Side-chain swaps in a nanobody against a helix-turn-helix regulator

Target, a helix-turn-helix transcriptional regulator from Actinomycetes: MADEEAPWTVVEVARRLGVTEATVRSYRWRGVLPPASYIGRTPVWDPSIIEEWIRSRPGRGAGGGPKRRG

Starting nanobody: QVQLQESGGGLVQAGGSLRLSCTTSGLTSSFYLVSWFRQAPGEEREFVGAIDLRTGDTDYADSVKGRFTISRDNAKNTFYLQMNSLKTEDTAVYYCAAIERGRGGYSGNIHYWGQGTQVTVSS

Here is the predicted structure of the unmutated complex.
């Protein structure tokens, strides 16, 4: 079930995006990524939210995102 | 209706310190970050640092790490950027921003900006 998929940490997000963990942390702190939820003090993301974000970000098939410039 | 107003900028000698303030109103629970950016003439806006509104955790750009510190005063709805050991390269207009999560269940966070405050570091 999609709702039962384990949440992603920075590691899983980095792997999904094909970037370093440092880049994911940069996206988080610059307000580019969707807001994290937390398990204890560890930031986590719902995989479906990350997938939707990927589809909407600049330069991919969605045609735009918050930082797209034409 | 969120409002942000920066203050505390000015002229300072290299090696000196300044504290910037960002006074806020209208930060609802949908806001999750407050951040500082800066822009020097002819350059793109550069990330400086941010504070997570839910945890109080902070992070900084490598260029300012160890010299700049973000803090907040909840009673005054004010965020501070303490800038120490200033260099001429720190000369810029400094902006605070509040980041609201996007609506509709997809990403698209909204950045709200203050008007900026000039910091000039002379040698």
């Amino acid at each position: 079930m999609a709702d039962e998929e384990a949440p992603w940490t920075v590691v899983e997000v980095a792997r999904r995006l094909g970037v370093t963990e440092a880049t994911v942390r940069s996206y988080r702190w610059r307000g580019v990524l969707p807001p994290a939820s937390y398990i204890g003090r560890t930031p986590v993301w719902d995989p479906s939210i990350i997938e939707e974000w990927i589809r909407s970000r600049p330069g991919r098939g969605a045609g735009g995102g918050p930082k797209r410039r034409g | 209706q969120v409002q942000l107003q920066e203050s505390g900028g000015g002229l300072v000698q290299a090696g000196g310190s300044l504290r910037l303030s960002c006074t806020t109103s209208g930060l609802t629970s949908s806001f999750y970050l407050v951040s500082w950016f800066r822009q020097a003439p002819g350059e793109e806006r550069e990330f400086v640092g941010a504070i997570d509104l839910r945890t109080g955790d902070t992070d900084y750009a490598d260029s300012v790490k160890g010299r700049f510190t973000i803090s907040r005063d909840n009673a005054k709805n004010t965020f501070y950027l303490q800038m120490n050991s200033l260099k001429t390269e720190d000369t810029a207009v400094y902006y605070c921003a509040a980041i609201e999560r996007g609506r509709g269940g997809y990403s698209g966070n909204i950045h709200y900006w203050g008007q900026g405050t000039q910091v000039t570091v002379s040698s």

The target site comprises helix residues R28, W29, R30, I49, E52, W53 and S56, a loop from G31 to A36, strand residues S37 and Y38, and loop residue R41. The binder meets it with its three variable loops, CDR1 to CDR3, and framework residue F47. Numbering is sequential along each chain, not by an antibody scheme.

All structures and binding effects here are model predictions, so experiments might show something different. Each trial is built on and compared with the running best, initially the starting nanobody.

1. Is Y32F/I99T predicted to harm or help the complex? Result: Harm, severely. In CDR1, Y32 hydrogen-bonds to the backbone of target L33 and rests on target P35, while I99 in CDR3 lies against target G31. With the hydroxyl gone and position 99 smaller and more polar, no reliable binding pose emerges. This trial cannot separate the two effects.

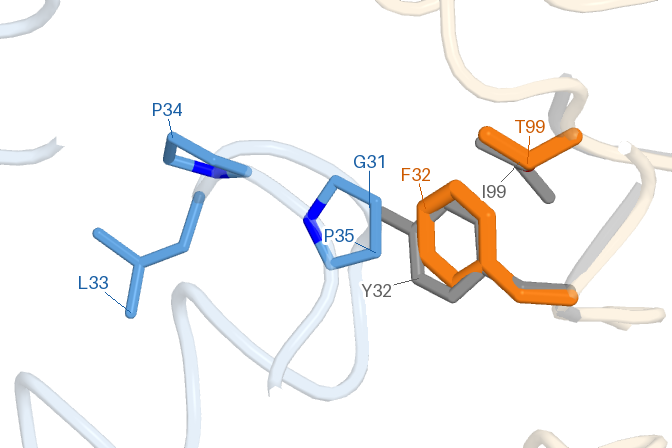
Y32F/I99T overlaid on the earlier pose, with old side chains gray, new ones orange, and target G31, L33, P34 and P35 blue. These views use one predicted model apiece and draw its polar contacts as dashes; only those that persist from model to model count as bonds in the text.

2. Will A50F let the binder engage more strongly in the model? Result: No, far less strongly. A50 in CDR2 sits against target W29, and the phenylalanine variant cannot be placed with confidence. A space that suits a methyl group probably has no room for a ring.

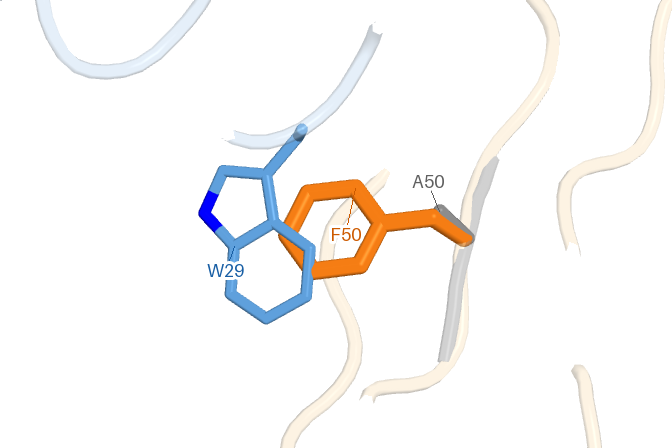
A50F on the earlier pose, beside target W29.

3. D57V would impair predicted recognition: true? Result: Not true; recognition stays about steady. D57 in CDR2 only grazes target W29, whereas valine makes fuller contact. The added nonpolar contact brings no clear gain, so the starting design remains the running best.

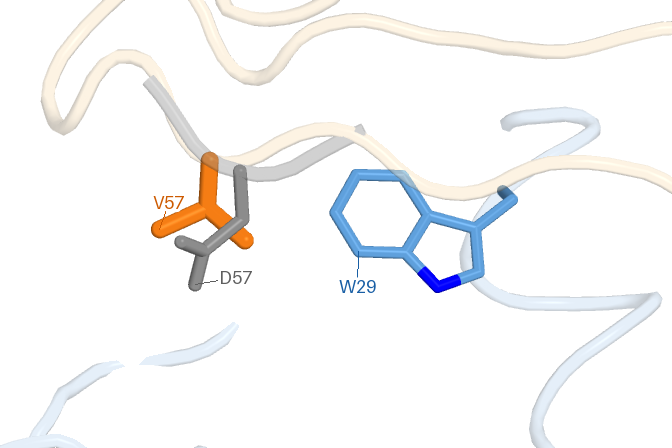
D57V beside target W29.

4. Up, down or flat: predicted binding after Y32V/D52M? Result: Far down. D52 in CDR2 engages three target residues, forming a salt bridge with R28, touching W29 and hydrogen-bonding to Y38. Methionine lacks its charge, and valine removes the ring that covered target P35. Either loss could explain why no convincing complex forms.

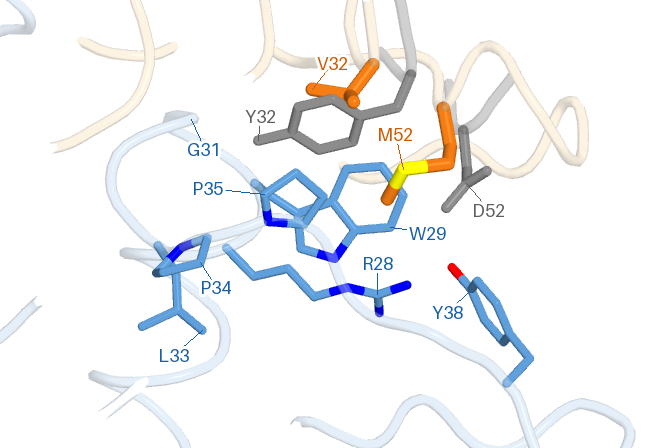
Y32V/D52M with target residues including R28, W29, P35 and Y38.

5. Is T55I/H111R harmful or helpful to the modelled complex? Result: Helpful, and both swaps enter the running best. In CDR2, I55 lies against target Y38 as threonine did. In CDR3, R111 keeps histidine's hydrogen bond to the backbone of target R30, though not its packing against target G31. Isoleucine may suit the aromatic ring better, or arginine may reach the backbone more easily, but neither swap is tested alone.

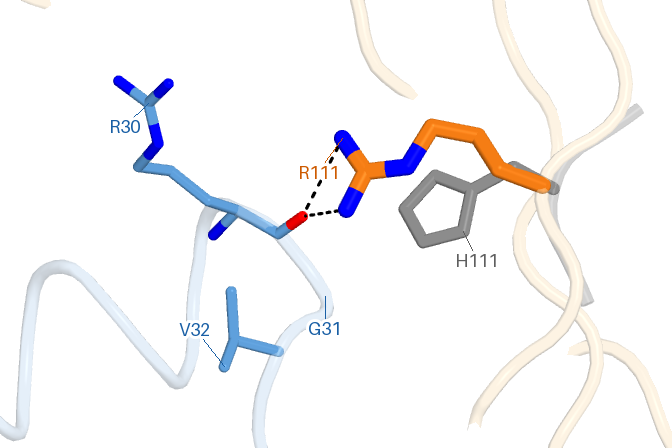
H111R with target R30, G31 and V32.

6. Will D52W/T58W strengthen predicted engagement? Result: No, it becomes much weaker. Tryptophan replaces the compact carboxylate that paired with target R28 and Y38, and a second one replaces T58, a CDR2 residue that skimmed target W29. The binder finds no dependable position, plausibly through lost charge, crowding or both.

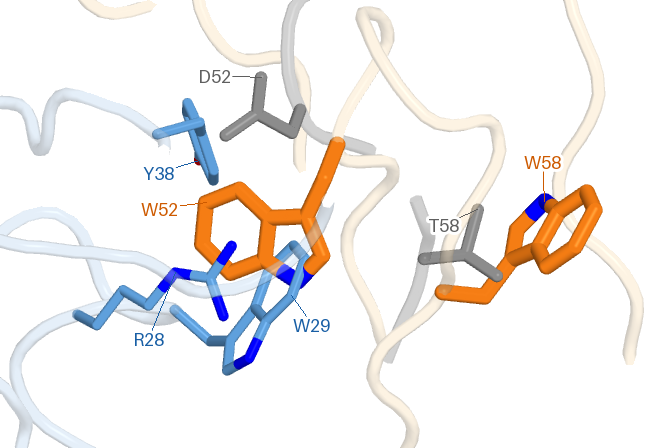
D52W/T58W on the earlier pose, near target R28, W29 and Y38.

7. Is it true that Y32F/S107L would impair modelled recognition? Result: Not true; it improves, and both swaps are kept. F32 stays against target P35 without tyrosine's hydrogen bond, which therefore seems dispensable. In CDR3, L107 brushes target S56 just as serine did, so the contacts do not explain the gain. I99T now looks the likelier problem in trial 1, although the surrounding sequence differs.

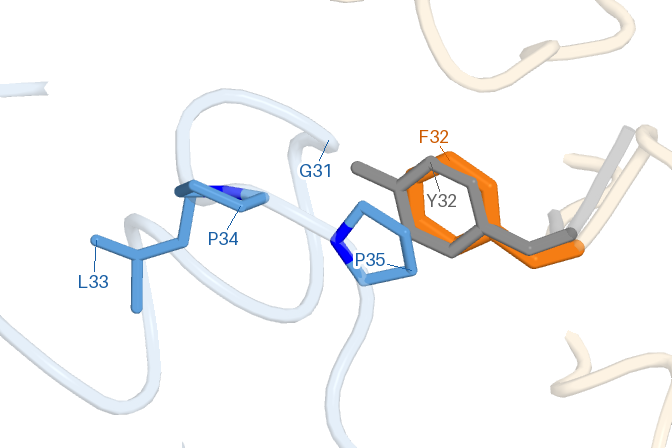
Y32F with target G31, L33, P34 and P35.

8. Does computed binding go up, down or stay flat after L33R/I51R? Result: Sharply down. Binder L33 in CDR1 gives target W29 a nonpolar surface, while I51 in CDR2 hardly reaches it. Two long, charged side chains may spoil that surface or the nanobody's own packing, and no credible pose remains.

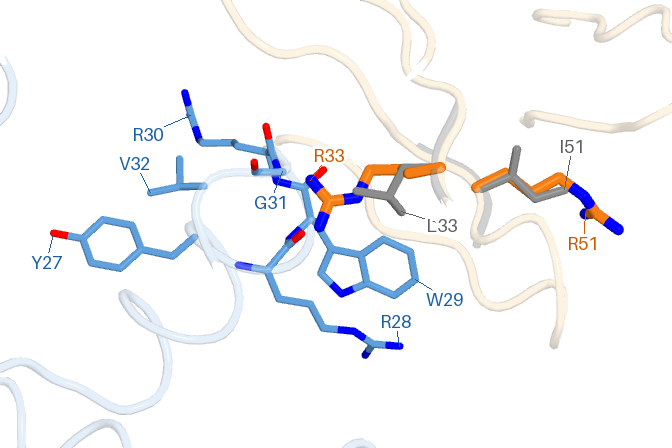
L33R/I51R on the earlier pose, facing target Y27 through V32.

9. Is N109L/R111W expected to harm or help the complex? Result: Harm, greatly. These CDR3 residues hydrogen-bond to the target's backbone, N109 at G31 and L33, and R111 at R30. Leucine's side chain cannot make such bonds, and tryptophan is a rigid substitute for arginine. Losing these links may be why the binder's placement becomes uncertain.

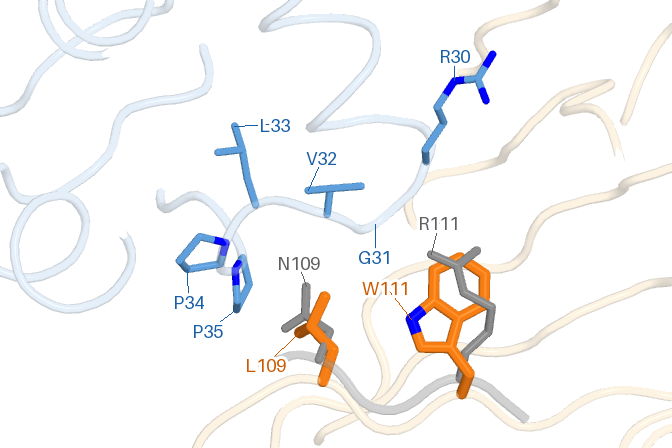
N109L/R111W on the earlier pose, along target R30 through P35.

10. Will A50L/R54I give a stronger predicted hold? Result: No, a far weaker one. R54 in CDR2 hydrogen-bonds to the backbone of target A36 and leans on target Y38. Isoleucine removes its polar end, while leucine adds bulk beside target W29. No trustworthy pose results, echoing A50F, though either swap could be responsible.

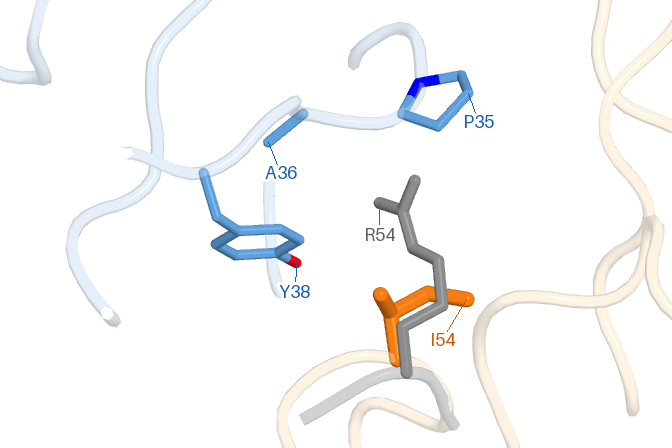
R54I on the earlier pose, near target P35, A36 and Y38.

11. F32M/A50F would impair computed recognition: true? Result: True, severely. A flexible chain replaces the ring on target P35, phenylalanine again faces target W29, and the model cannot settle on a complex. A50F was very damaging alone, so this says little about methionine at 32.

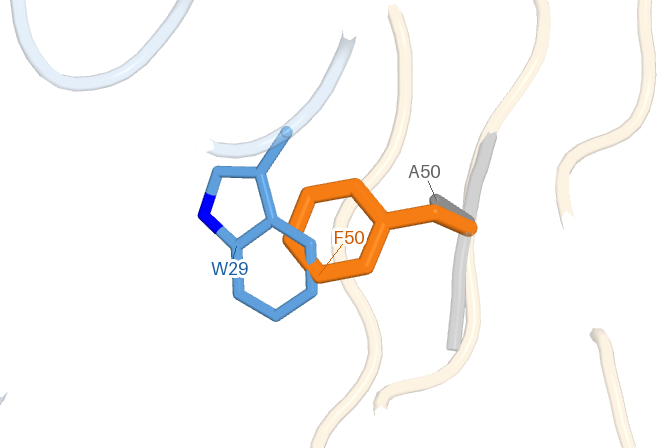
A50F overlaid on the earlier pose, next to target W29.

12. Up, down or flat: modelled binding after G108P? Result: Up, and the swap joins the running best. G108 in CDR3 has no consistent target contact, and proline only just reaches target S56. Nearby, however, binder Y106 gains contact with target W53. Proline restricts the backbone far more than glycine, so it may hold the loop in a shape that presents Y106 to the helix.

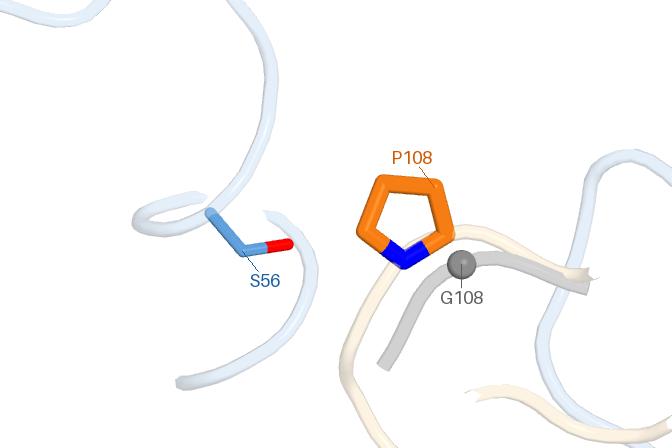
G108P beside target S56.

13. Is T58P/G105I harmful or helpful in the prediction? Result: Very harmful. T58 lightly touches target W29, and G105 in CDR3 skims target P34, P35 and I49. Such faint contacts do not explain the loss of a reliable pose. Proline may distort CDR2, or isoleucine may not fit where glycine did.

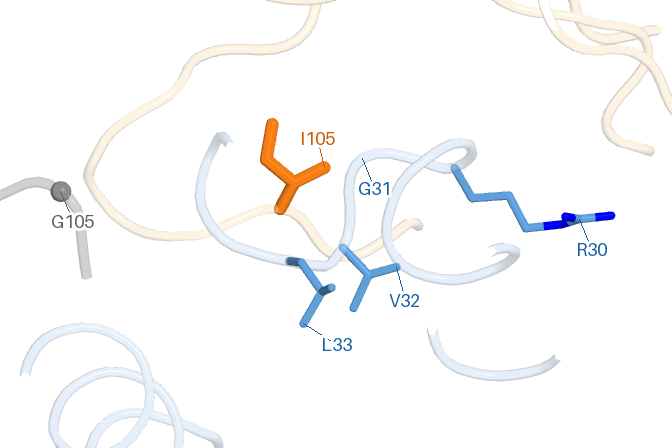
G105I on the earlier pose, with target R30, G31, V32 and L33.

14. Will F32W/P108S make modelled engagement stronger? Result: No, weaker. W32 keeps contact with target P35 and adds target G31, while binder L107 gains target E52. But S108 makes no lasting contact, and binder Y106 loses target E52 and W53, along with its backbone hydrogen bond to target S56. This fits the idea that P108 organizes CDR3, though W32 may contribute to the decline.

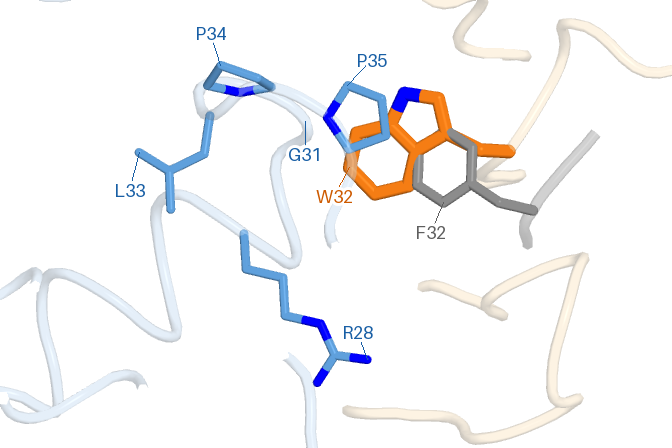
F32W with target R28, G31, L33, P34 and P35.

15. Is it true that D52I/G104M would impair predicted recognition? Result: True, by a wide margin. Isoleucine cannot reproduce D52's polar bonds to target R28 and Y38, and methionine adds bulk where G104 in CDR3 grazed target I49. The variant has no well-defined pose, and neither swap can be singled out.

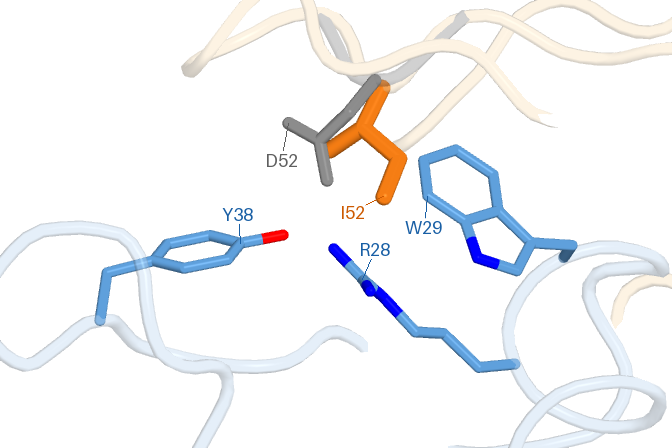
D52I on the earlier pose, near target R28, W29 and Y38.

16. Is expected binding up, down or flat after I99R/R101K? Result: Far down. In CDR3, I99 by now only brushes target G31, and R99 does little more at target R30 and G31. K101 loses arginine's contact with target P35 despite keeping the charge. The binder shifts, and its R111 loses the bond to target R30's backbone, suggesting that the disruption spreads beyond the swapped positions.

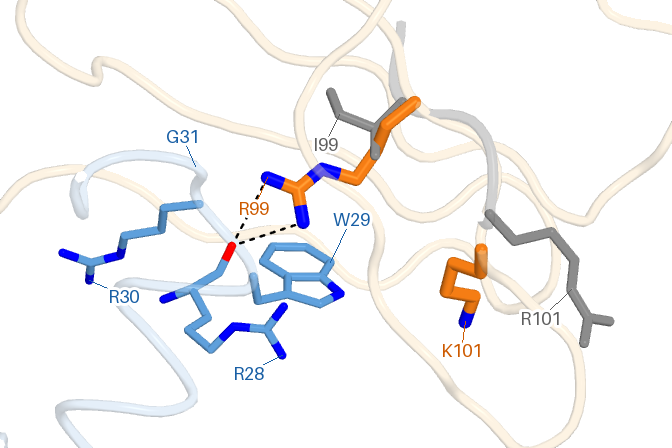
I99R/R101K with the old binder laid onto the new pose, near target R28 through G31.

17. Is D52K/D59A predicted to harm or help? Result: Harm, heavily. Lysine puts a positive charge where aspartate paired with target R28, and alanine shortens D59, a CDR2 contact with target W29. Repulsion and lost packing could both account for the absence of a convincing pose.

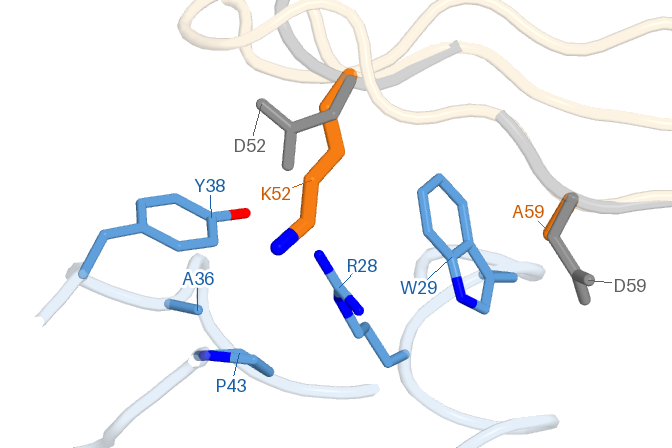
D52K/D59A on the earlier pose, with target R28, W29, A36, Y38 and P43.

The best design overall carries Y32F/T55I/S107L/G108P/H111R. It is predicted to bind far better than the start, with a confidently modelled interface.

Final sequence: QVQLQESGGGLVQAGGSLRLSCTTSGLTSSFFLVSWFRQAPGEEREFVGAIDLRIGDTDYADSVKGRFTISRDNAKNTFYLQMNSLKTEDTAVYYCAAIERGRGGYLPNIRYWGQGTQVTVSS

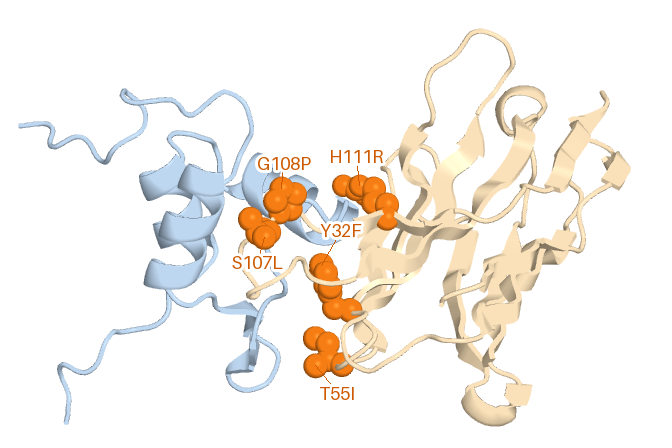
The final complex, with the target pale blue, the binder pale orange and side chains that differ from the start as orange spheres.

What does this target want from a binder? The predictions favor surrounding target W29 with binder L33, F47, D52, D57 and D59, while keeping position 50 small. Aspartates complement the nearby arginines, D52 pairing with target R28 and D57 with target R41, although an earlier design tolerates valine at 57. D52 also hydrogen-bonds to target Y38, whose ring supports binder R54 and I55. Every variant replacing D52 fares far worse, though each carries a second swap.

Along the target's loop, the predictions favor binder F32 and R101 against target P35, with hydrogen-bonding side chains, N109 and R111, addressing the backbone. At the helix bearing target E52, W53 and S56, they favor aromatic binder Y106, probably positioned by P108.

The clearest thing to avoid is bulk at binder position 50. Paired swaps also argue, less directly, against losing the acid at 52, placing arginines at 33 and 51, making 99 polar, putting hydrophobic residues at 109 and 111, or enlarging G104 and G105.